User: The target is receptor-like protein 12 isoform X1 from Rhizophora mucronata.

Target sequence: MEVLDLYWNNFQNNILLSLGEITSLRSLNLSSNNFKGSFPVEELKALEHLETLDVSSNDFSDPPKVQDFKSWKNLIILNLEGNVFNNNILPFVSTLTSLKTLNLGWNNLGASVSAIGIVIL

Starting nanobody, with each chain numbered sequentially: QVQLVESGGGSVQAGGSLRLSCAASGNTSNILIMGWFRQAPGKEREGVAALLVGSGITYYADSVKGRFTVSLDNAKNTVYLQMNSLKPEDTALYYCAALVLVTDPETGDDDVEDYWGQGTQVTVSA

Co-folded model of the target and the binder:
Amino acid sequence: MEVLDLYWNNFQNNILLSLGEITSLRSLNLSSNNFKGSFPVEELKALEHLETLDVSSNDFSDPPKVQDFKSWKNLIILNLEGNVFNNNILPFVSTLTSLKTLNLGWNNLGASVSAIGIVIL
Amino acid sequence: QVQLVESGGGSVQAGGSLRLSCAASGNTSNILIMGWFRQAPGKEREGVAALLVGSGITYYADSVKGRFTVSLDNAKNTVYLQMNSLKPEDTALYYCAALVLVTDPETGDDDVEDYWGQGTQVTVSA
């Protein structure tokens, strides 16, 4: 299974570890669910082939704790739109050196970062 | 701490070009984003273009896409804004900004702080 689309459901964080077991995934869409808390690096880091991740329109608020995140070397598209992240997400997204598209719109970023988030859209 | 110094502003006729520069100095290893903002008289400051330092992703306001290009010289810690096909509506005070990772030495907690230049005026005549 390389593509899994779970758009517009009522899933919560308890499924994230099980999704992390599908290591063949290249595209994962979790948009418009009830996820919350920390961005799910620990649950999903085994998805080493991931190219696209959409977690938009959830209630994520906290960055993952990363010191030397080396997974997701193929991640090209990351959509974080419509969550409740603040500026603390920026150190994590800066570790994603293959990223070509990042959407941070409609979050709780600071005024200067909010302007950048608009530009990203 | 980080200091930002802009240069390259000035006056130009519509259709002309300008190149802004912003040199960063000080504790520059923790800069996450460098970008350009502008403020026209009586208006709120708005984002123009930005660059994520790690990935090199660039972002543009819709009003400047295709006309402006942001770039970074990592060796000089300098971000540039190439402004082509300038319009009178681009007239504003242009600011360089940097978003910097700051770690509290007592708690180890990370935060992001913004640093701003003094601004450089761009005036585009009809």
């Amino acid at each position: 299974m390389e593509v899994l689309d779970l758009y517009w459901n009522n899933f919560q964080n308890n499924i994230l570890l099980s999704l992390g077991e599908i290591t063949s995934l290249r595209s994962l869409n979790l948009s418009s669910n009830n996820f919350k808390g920390s961005f799910p690096v620990e649950e999903l880091k085994a998805l080493e082939h991931l190219e696209t991740l959409d977690v938009s329109s959830n209630d994520f608020s906290d960055p993952p704790k990363v010191q030397d995140f080396k997974s997701w070397k193929n991640l090209i598209i990351l959509n974080l739109e419509g969550n409740v992240f603040n500026n603390n997400i920026l150190p994590f997204v800066s570790t994603l050196t293959s990223l070509k598209t990042l959407n941070l719109g409609w979050n709780n970023l600071g005024a200067s970062v909010s302007a950048i988030g608009i530009v990203i859209l | 701490q980080v200091q930002l110094v802009e240069s390259g502003g000035g006056s130009v006729q519509a259709g002309g070009s300008l190149r802004l520069s912003c040199a960063a100095s000080g504790n520059t290893s923790n800069i996450l984003i460098m970008g350009w903002f502008r403020q026209a008289p009586g208006k709120e400051r708005e984002g123009v273009a930005a660059l994520l330092v790690g990935s090199g992703i660039t972002y543009y306001a819709d009003s400047v896409k295709g006309r402006f290009t942001v770039s970074l010289d990592n060796a000089k810690n300098t971000v540039y804004l190439q402004m082509n096909s300038l319009k009178p509506e681009d007239t504003a005070l242009y600011y360089c900004a940097a978003l910097v990772l700051v770690t509290d030495p007592e708690t180890g907690d990370d935060d992001v702080e913004d640093y701003w230049g003094q601004g450089t005026q761009v005036t585009v005549s009809a």

All structures and outcomes here are computed predictions, not measurements.

Does the V53T/D111E variant show enhanced affinity over the starting design?

Advisor: No, predicted affinity is comparable, so the start remains the working design. Neither valine nor threonine at CDR2 position 53 makes a lasting target contact, and CDR3's Glu111 only grazes target Asn88, as Asp111 does. Binder Tyr59 gains a hydrogen bond to the backbone of target Leu102, without evident benefit.

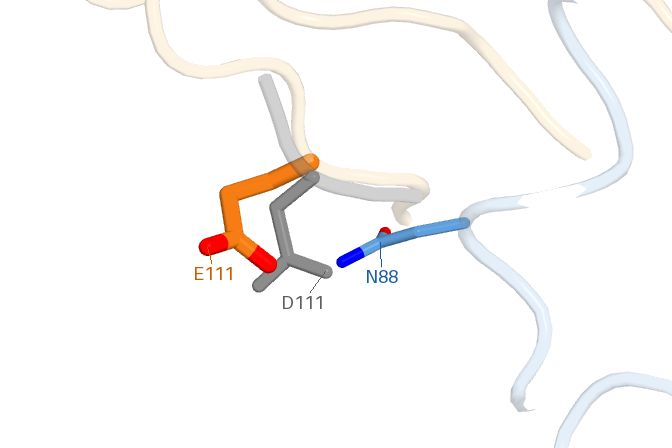
D111E beside target Asn88, with the old side chain gray, the new one orange and the target blue. These views use one predicted model apiece and draw its polar contacts as dashes; the text counts only contacts that most of the models share.

User: Sort S55H/Y59Q into one of three bins: stronger binder, weaker binder, or no change.

Advisor: Weaker binder, by prediction. Beforehand, binder Ser55 brushes target Leu96, Thr97 and Leu99, while binder Tyr59 rests against target Ile120. The variant cannot be placed reliably, so its contacts are unknown. Histidine may crowd the target loop, or losing the tyrosine ring may cost packing.

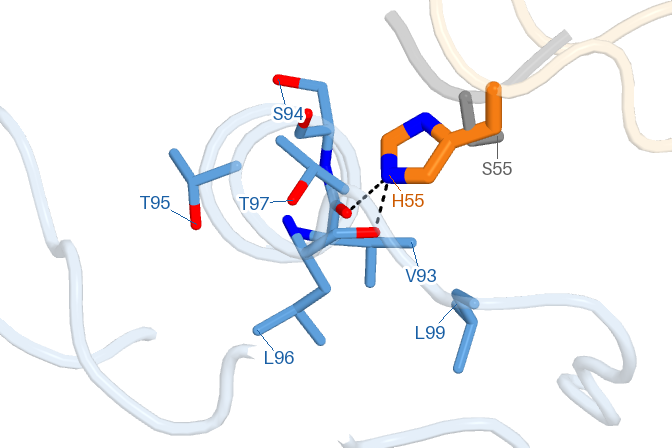
S55H with the target stretch from Val93 to Thr97, and Leu99.

User: Would I33E/S55R tighten or loosen the grip on the target?

Advisor: Loosen it greatly, in the model, leaving no dependable binding arrangement. Ile33 in CDR1 originally lies against target Leu90, so glutamate probably puts charge at a hydrophobic contact. Arginine also adds bulk and charge at binder position 55, and either mutation could be responsible.

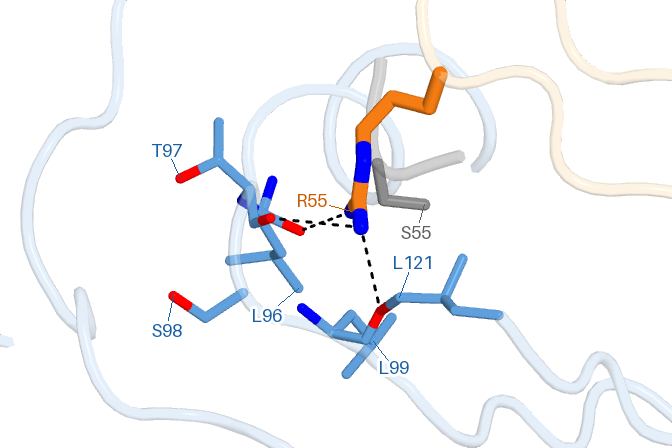
S55R with target Leu96, Thr97, Ser98, Leu99 and Leu121.

User: Evaluate the effect of D114E on affinity.

Advisor: No discernible effect is predicted, and the mutation is not kept. Binder Asp114 only skims target Ser112, whereas the longer Glu114 hydrogen-bonds to it. Binder Phe37 loses its contact with that serine, which may offset the gain.

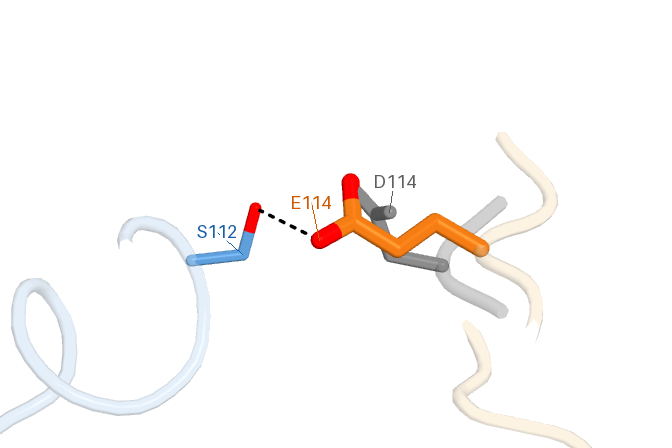
D114E beside target Ser112.

User: Does A50I enhance affinity over the working design?

Advisor: No, predicted affinity is diminished. Ala50 in CDR2 sits against target Ile116, and with isoleucine no trustworthy complex emerges. A side chain that branches so near the backbone may fit poorly here.

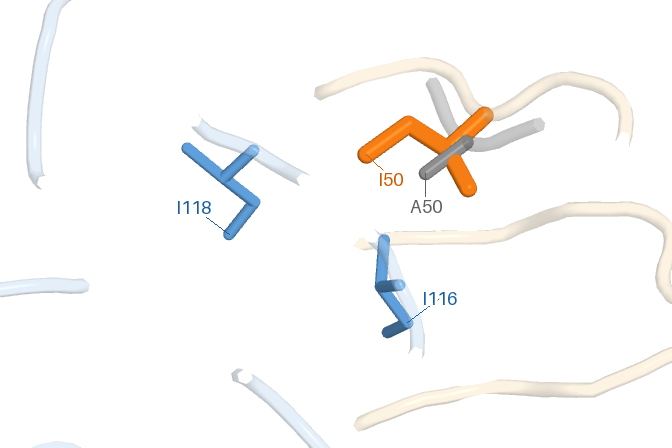
A50I with target Ile116 and Ile118.

User: Where does A97W fall: stronger, weaker or unchanged?

Advisor: A far stronger binder, as computed, and it becomes the working design. Ala97 in CDR3 has no consistent target contact, but Trp97 reaches target Ser112, Val113 and Ile116. The broad indole ring probably fills empty space against this largely hydrophobic patch, outweighing the lost contact between binder Tyr59 and target Ile120.

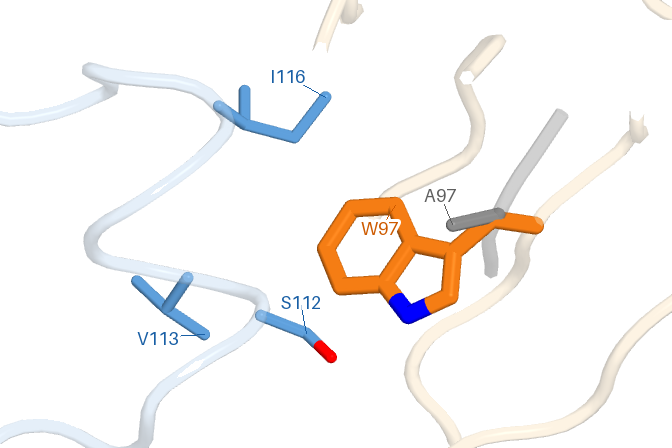
A97W with target Ser112, Val113 and Ile116.

User: Would L32W tighten or loosen the grip?

Advisor: Loosen it, according to the prediction. Leu32 in CDR1 touches target Leu90 and Pro91; tryptophan keeps Leu90 but trades Pro91 for Val93 and Ser94. CDR3 gains contacts along that helix, yet binder Trp97 loses target Val113 and binder Ile57 loses target Leu99. The large ring may shift the nanobody away from better packing.

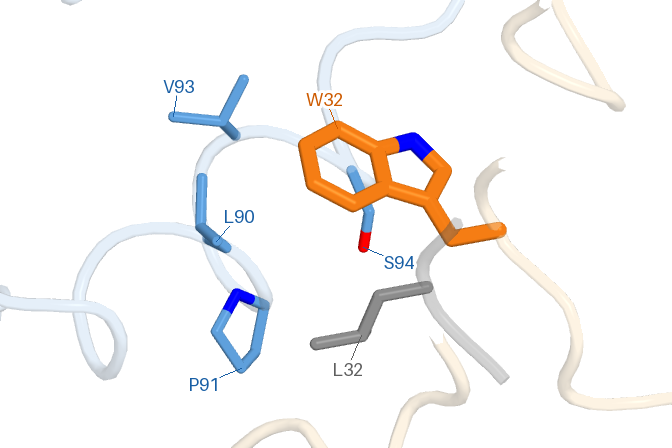
L32W with target Leu90, Pro91, Val93 and Ser94.

User: Evaluate D114E now that the binder carries Trp97.

Advisor: Predicted affinity increases, and D114E joins A97W in the working design. Aspartate and glutamate both hydrogen-bond to target Ser112 here, so the contacts don't explain the gain. The same mutation is neutral in round four, suggesting that its value depends on the surrounding residues.

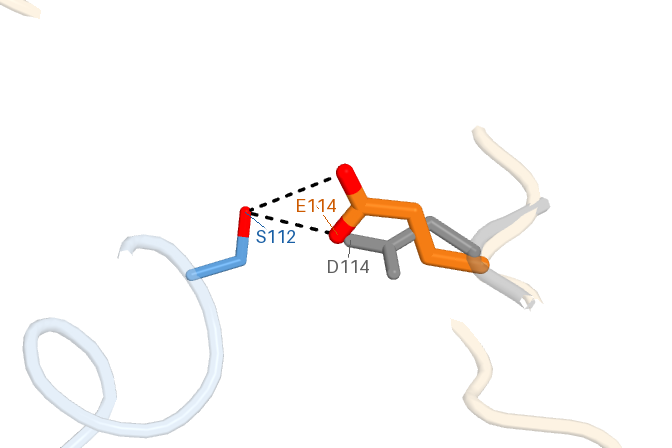
D114E with target Ser112.

User: Does the L52F variant show enhanced affinity?

Advisor: Yes, modelled affinity is enhanced, and L52F is carried forward. Leu52 in CDR2 meets only target Ile118, while Phe52 spans target Leu90, Leu102 and Ile118. The larger ring seems suited to bridging these nonpolar side chains. Meanwhile, binder Leu32 exchanges target Leu90 for Ser94, and binder Asp110 settles against target Pro91.

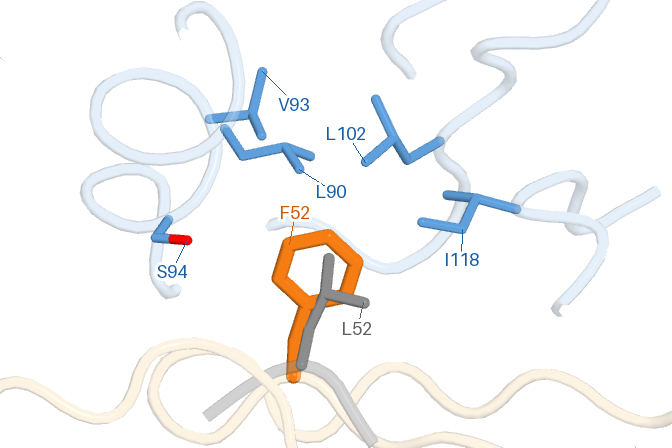
L52F with target Leu90, Val93, Ser94, Leu102 and Ile118.

User: Classify F52E/Y59K as stronger, weaker or unchanged.

Advisor: A far weaker binder is predicted. Binder Glu52 gives up the ring's hydrophobic contacts and merely grazes target Ser94. In the working design, Tyr59 hydrogen-bonds to the backbone of target Leu102 and lies against target Gly117 and Ile118; lysine instead bonds to the backbone of target Ile120 and touches Leu121. Binder Leu32, Ile33 and Ser55 also lose contacts. Charges probably suit this nonpolar surface poorly, though the two effects cannot be separated.

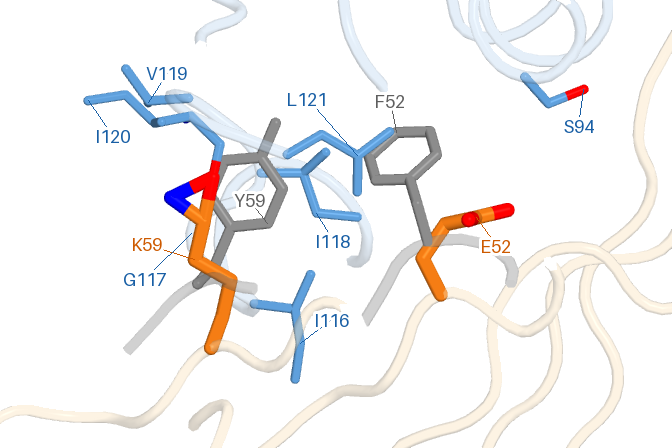
F52E/Y59K with target Ser94 and the stretch from Ile116 to Leu121.

User: Would L32M/Y59L make the hold tighter or looser?

Advisor: Much looser, as modelled. Binder Met32 keeps target Pro91 and Ser94 and adds Leu90. Binder Leu59 touches target Ile118 and Leu121 but has no hydroxyl for the backbone bond to Leu102. Binder Ile33, Phe52 and Ser55 lose target Leu90, Leu102 and Thr97, respectively. Hydrophobicity alone may not replace tyrosine, although L32M could share the blame.

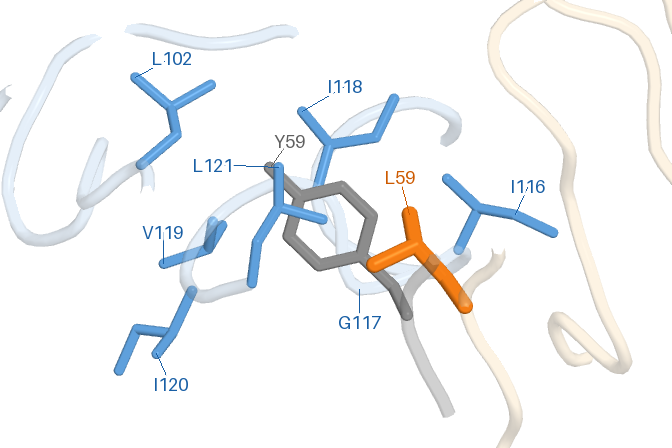
Y59L with target Leu102 and the stretch from Ile116 to Leu121.

User: What effect does S55V have on affinity?

Advisor: Computed affinity decreases. Binder Ser55 rests against target Thr97, whereas valine meets target Ser94. Contacts form elsewhere, including a backbone hydrogen bond from binder Val112 to target Asn88, but binder Ile33 loses target Leu90 and binder Phe52 loses target Leu102. A small polar residue may fit best beside this loop, consistent with the histidine and arginine rounds.

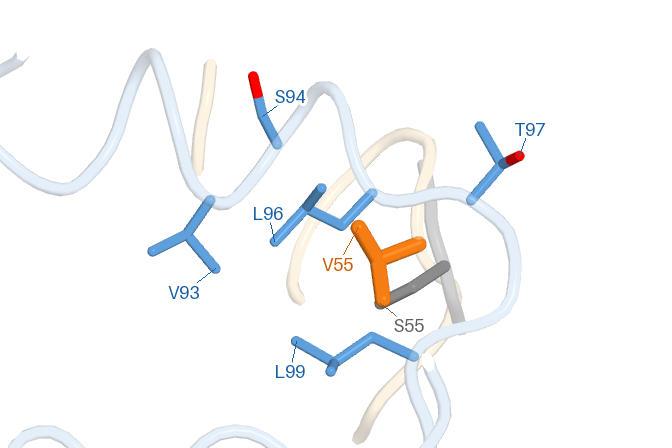
S55V with target Val93, Ser94, Leu96, Thr97 and Leu99.

User: Does L99D in the binder enhance affinity?

Advisor: No, affinity is expected to diminish. This CDR3 leucine leans on target Leu90, while aspartate scarcely reaches target Asn87, Leu90 and Val113. Binder Asp110 also loses target Pro91. A short, charged side chain likely sacrifices packing and is costly to bury among nonpolar neighbours.

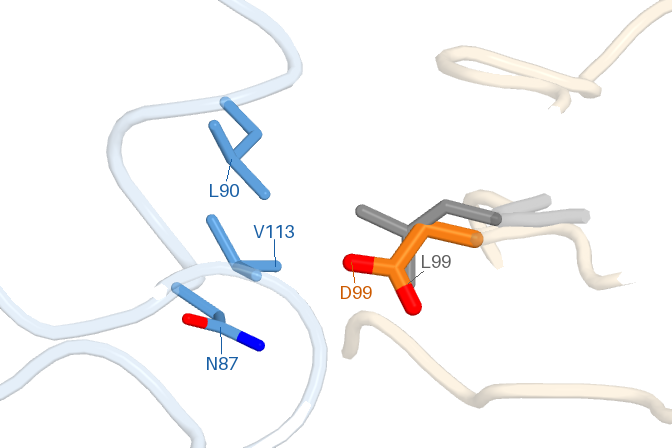
L99D with target Asn87, Leu90 and Val113.

User: Which bin fits D111E alone: stronger, weaker or no change?

Advisor: Weaker, in the prediction. Binder Asp111 brushes target Asn87, Asn88 and Pro91, and glutamate brushes only Asn88. Binder Asp110 loses target Pro91, and binder Leu32 moves from target Ser94 to Leu90. The mutated residue's faint contacts explain little, so the cost may be indirect.

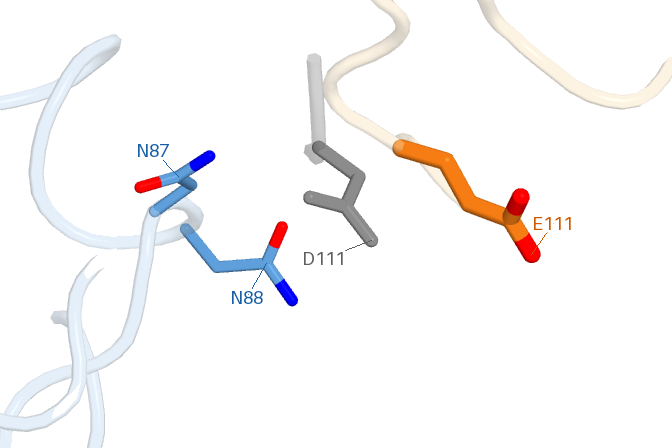
D111E with target Asn87 and Asn88.

User: Would A50M/L99I tighten or loosen the grip?

Advisor: Tighten it, by prediction, and both mutations are kept. Binder Met50 retains alanine's contact with target Ile116 and adds Ile118, which binder Phe52 relinquishes. At binder position 99, isoleucine meets target Val113 in place of Leu90, and binder Ile57 gains target Thr101. Flexible, unbranched methionine may fit where isoleucine at position 50 does not, but neither mutation can be credited alone.

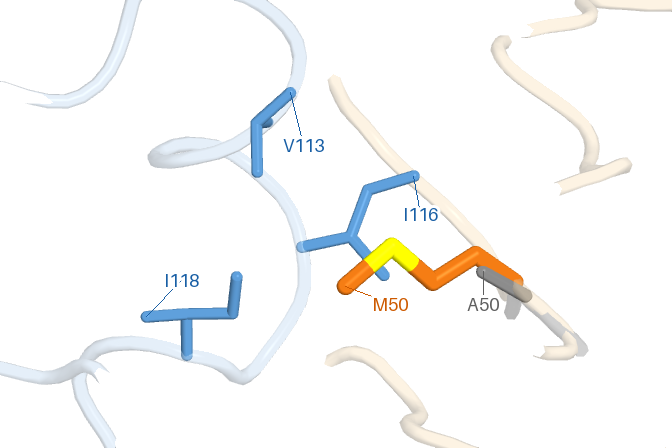
A50M with target Val113, Ile116 and Ile118.

User: Which design is best overall?

Advisor: The one carrying A50M/L52F/A97W/L99I/D114E. It is predicted to bind far better than the start, with a confidently modelled interface.

Its sequence: QVQLVESGGGSVQAGGSLRLSCAASGNTSNILIMGWFRQAPGKEREGVAMLFVGSGITYYADSVKGRFTVSLDNAKNTVYLQMNSLKPEDTALYYCWAIVLVTDPETGDDDVEEYWGQGTQVTVSA

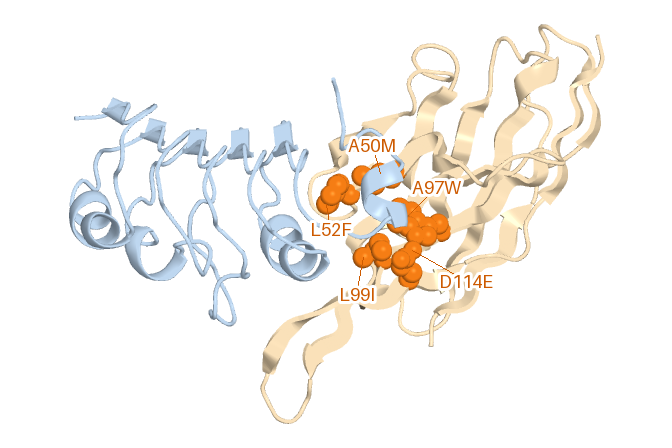
The whole final complex, with the target pale blue, the binder pale orange and the mutated side chains as orange spheres.

User: What does this target want from a binder?

Advisor: The predictions favor hydrophobic coverage of two target patches. Around target Ser112 to Ile118, they favor binder Trp97, the clearest single gain, alongside framework Phe37 and the Met50 and Ile99 pair, with Glu114 hydrogen-bonding to target Ser112. Around target Leu90, Pro91 and Leu102, they favor the binder's aromatic Phe52 and aliphatic Leu32, Ile33, Leu101 and Val112.

They also favor keeping binder Ser55 small and retaining Tyr59, which offers both a ring and a hydrogen bond to the target backbone, though it is never mutated alone. In the binder, they disfavor charge at position 99 and probably at 33, 52 and 59, tryptophan at 32, isoleucine at 50, larger residues at 55, and glutamate in place of Asp111.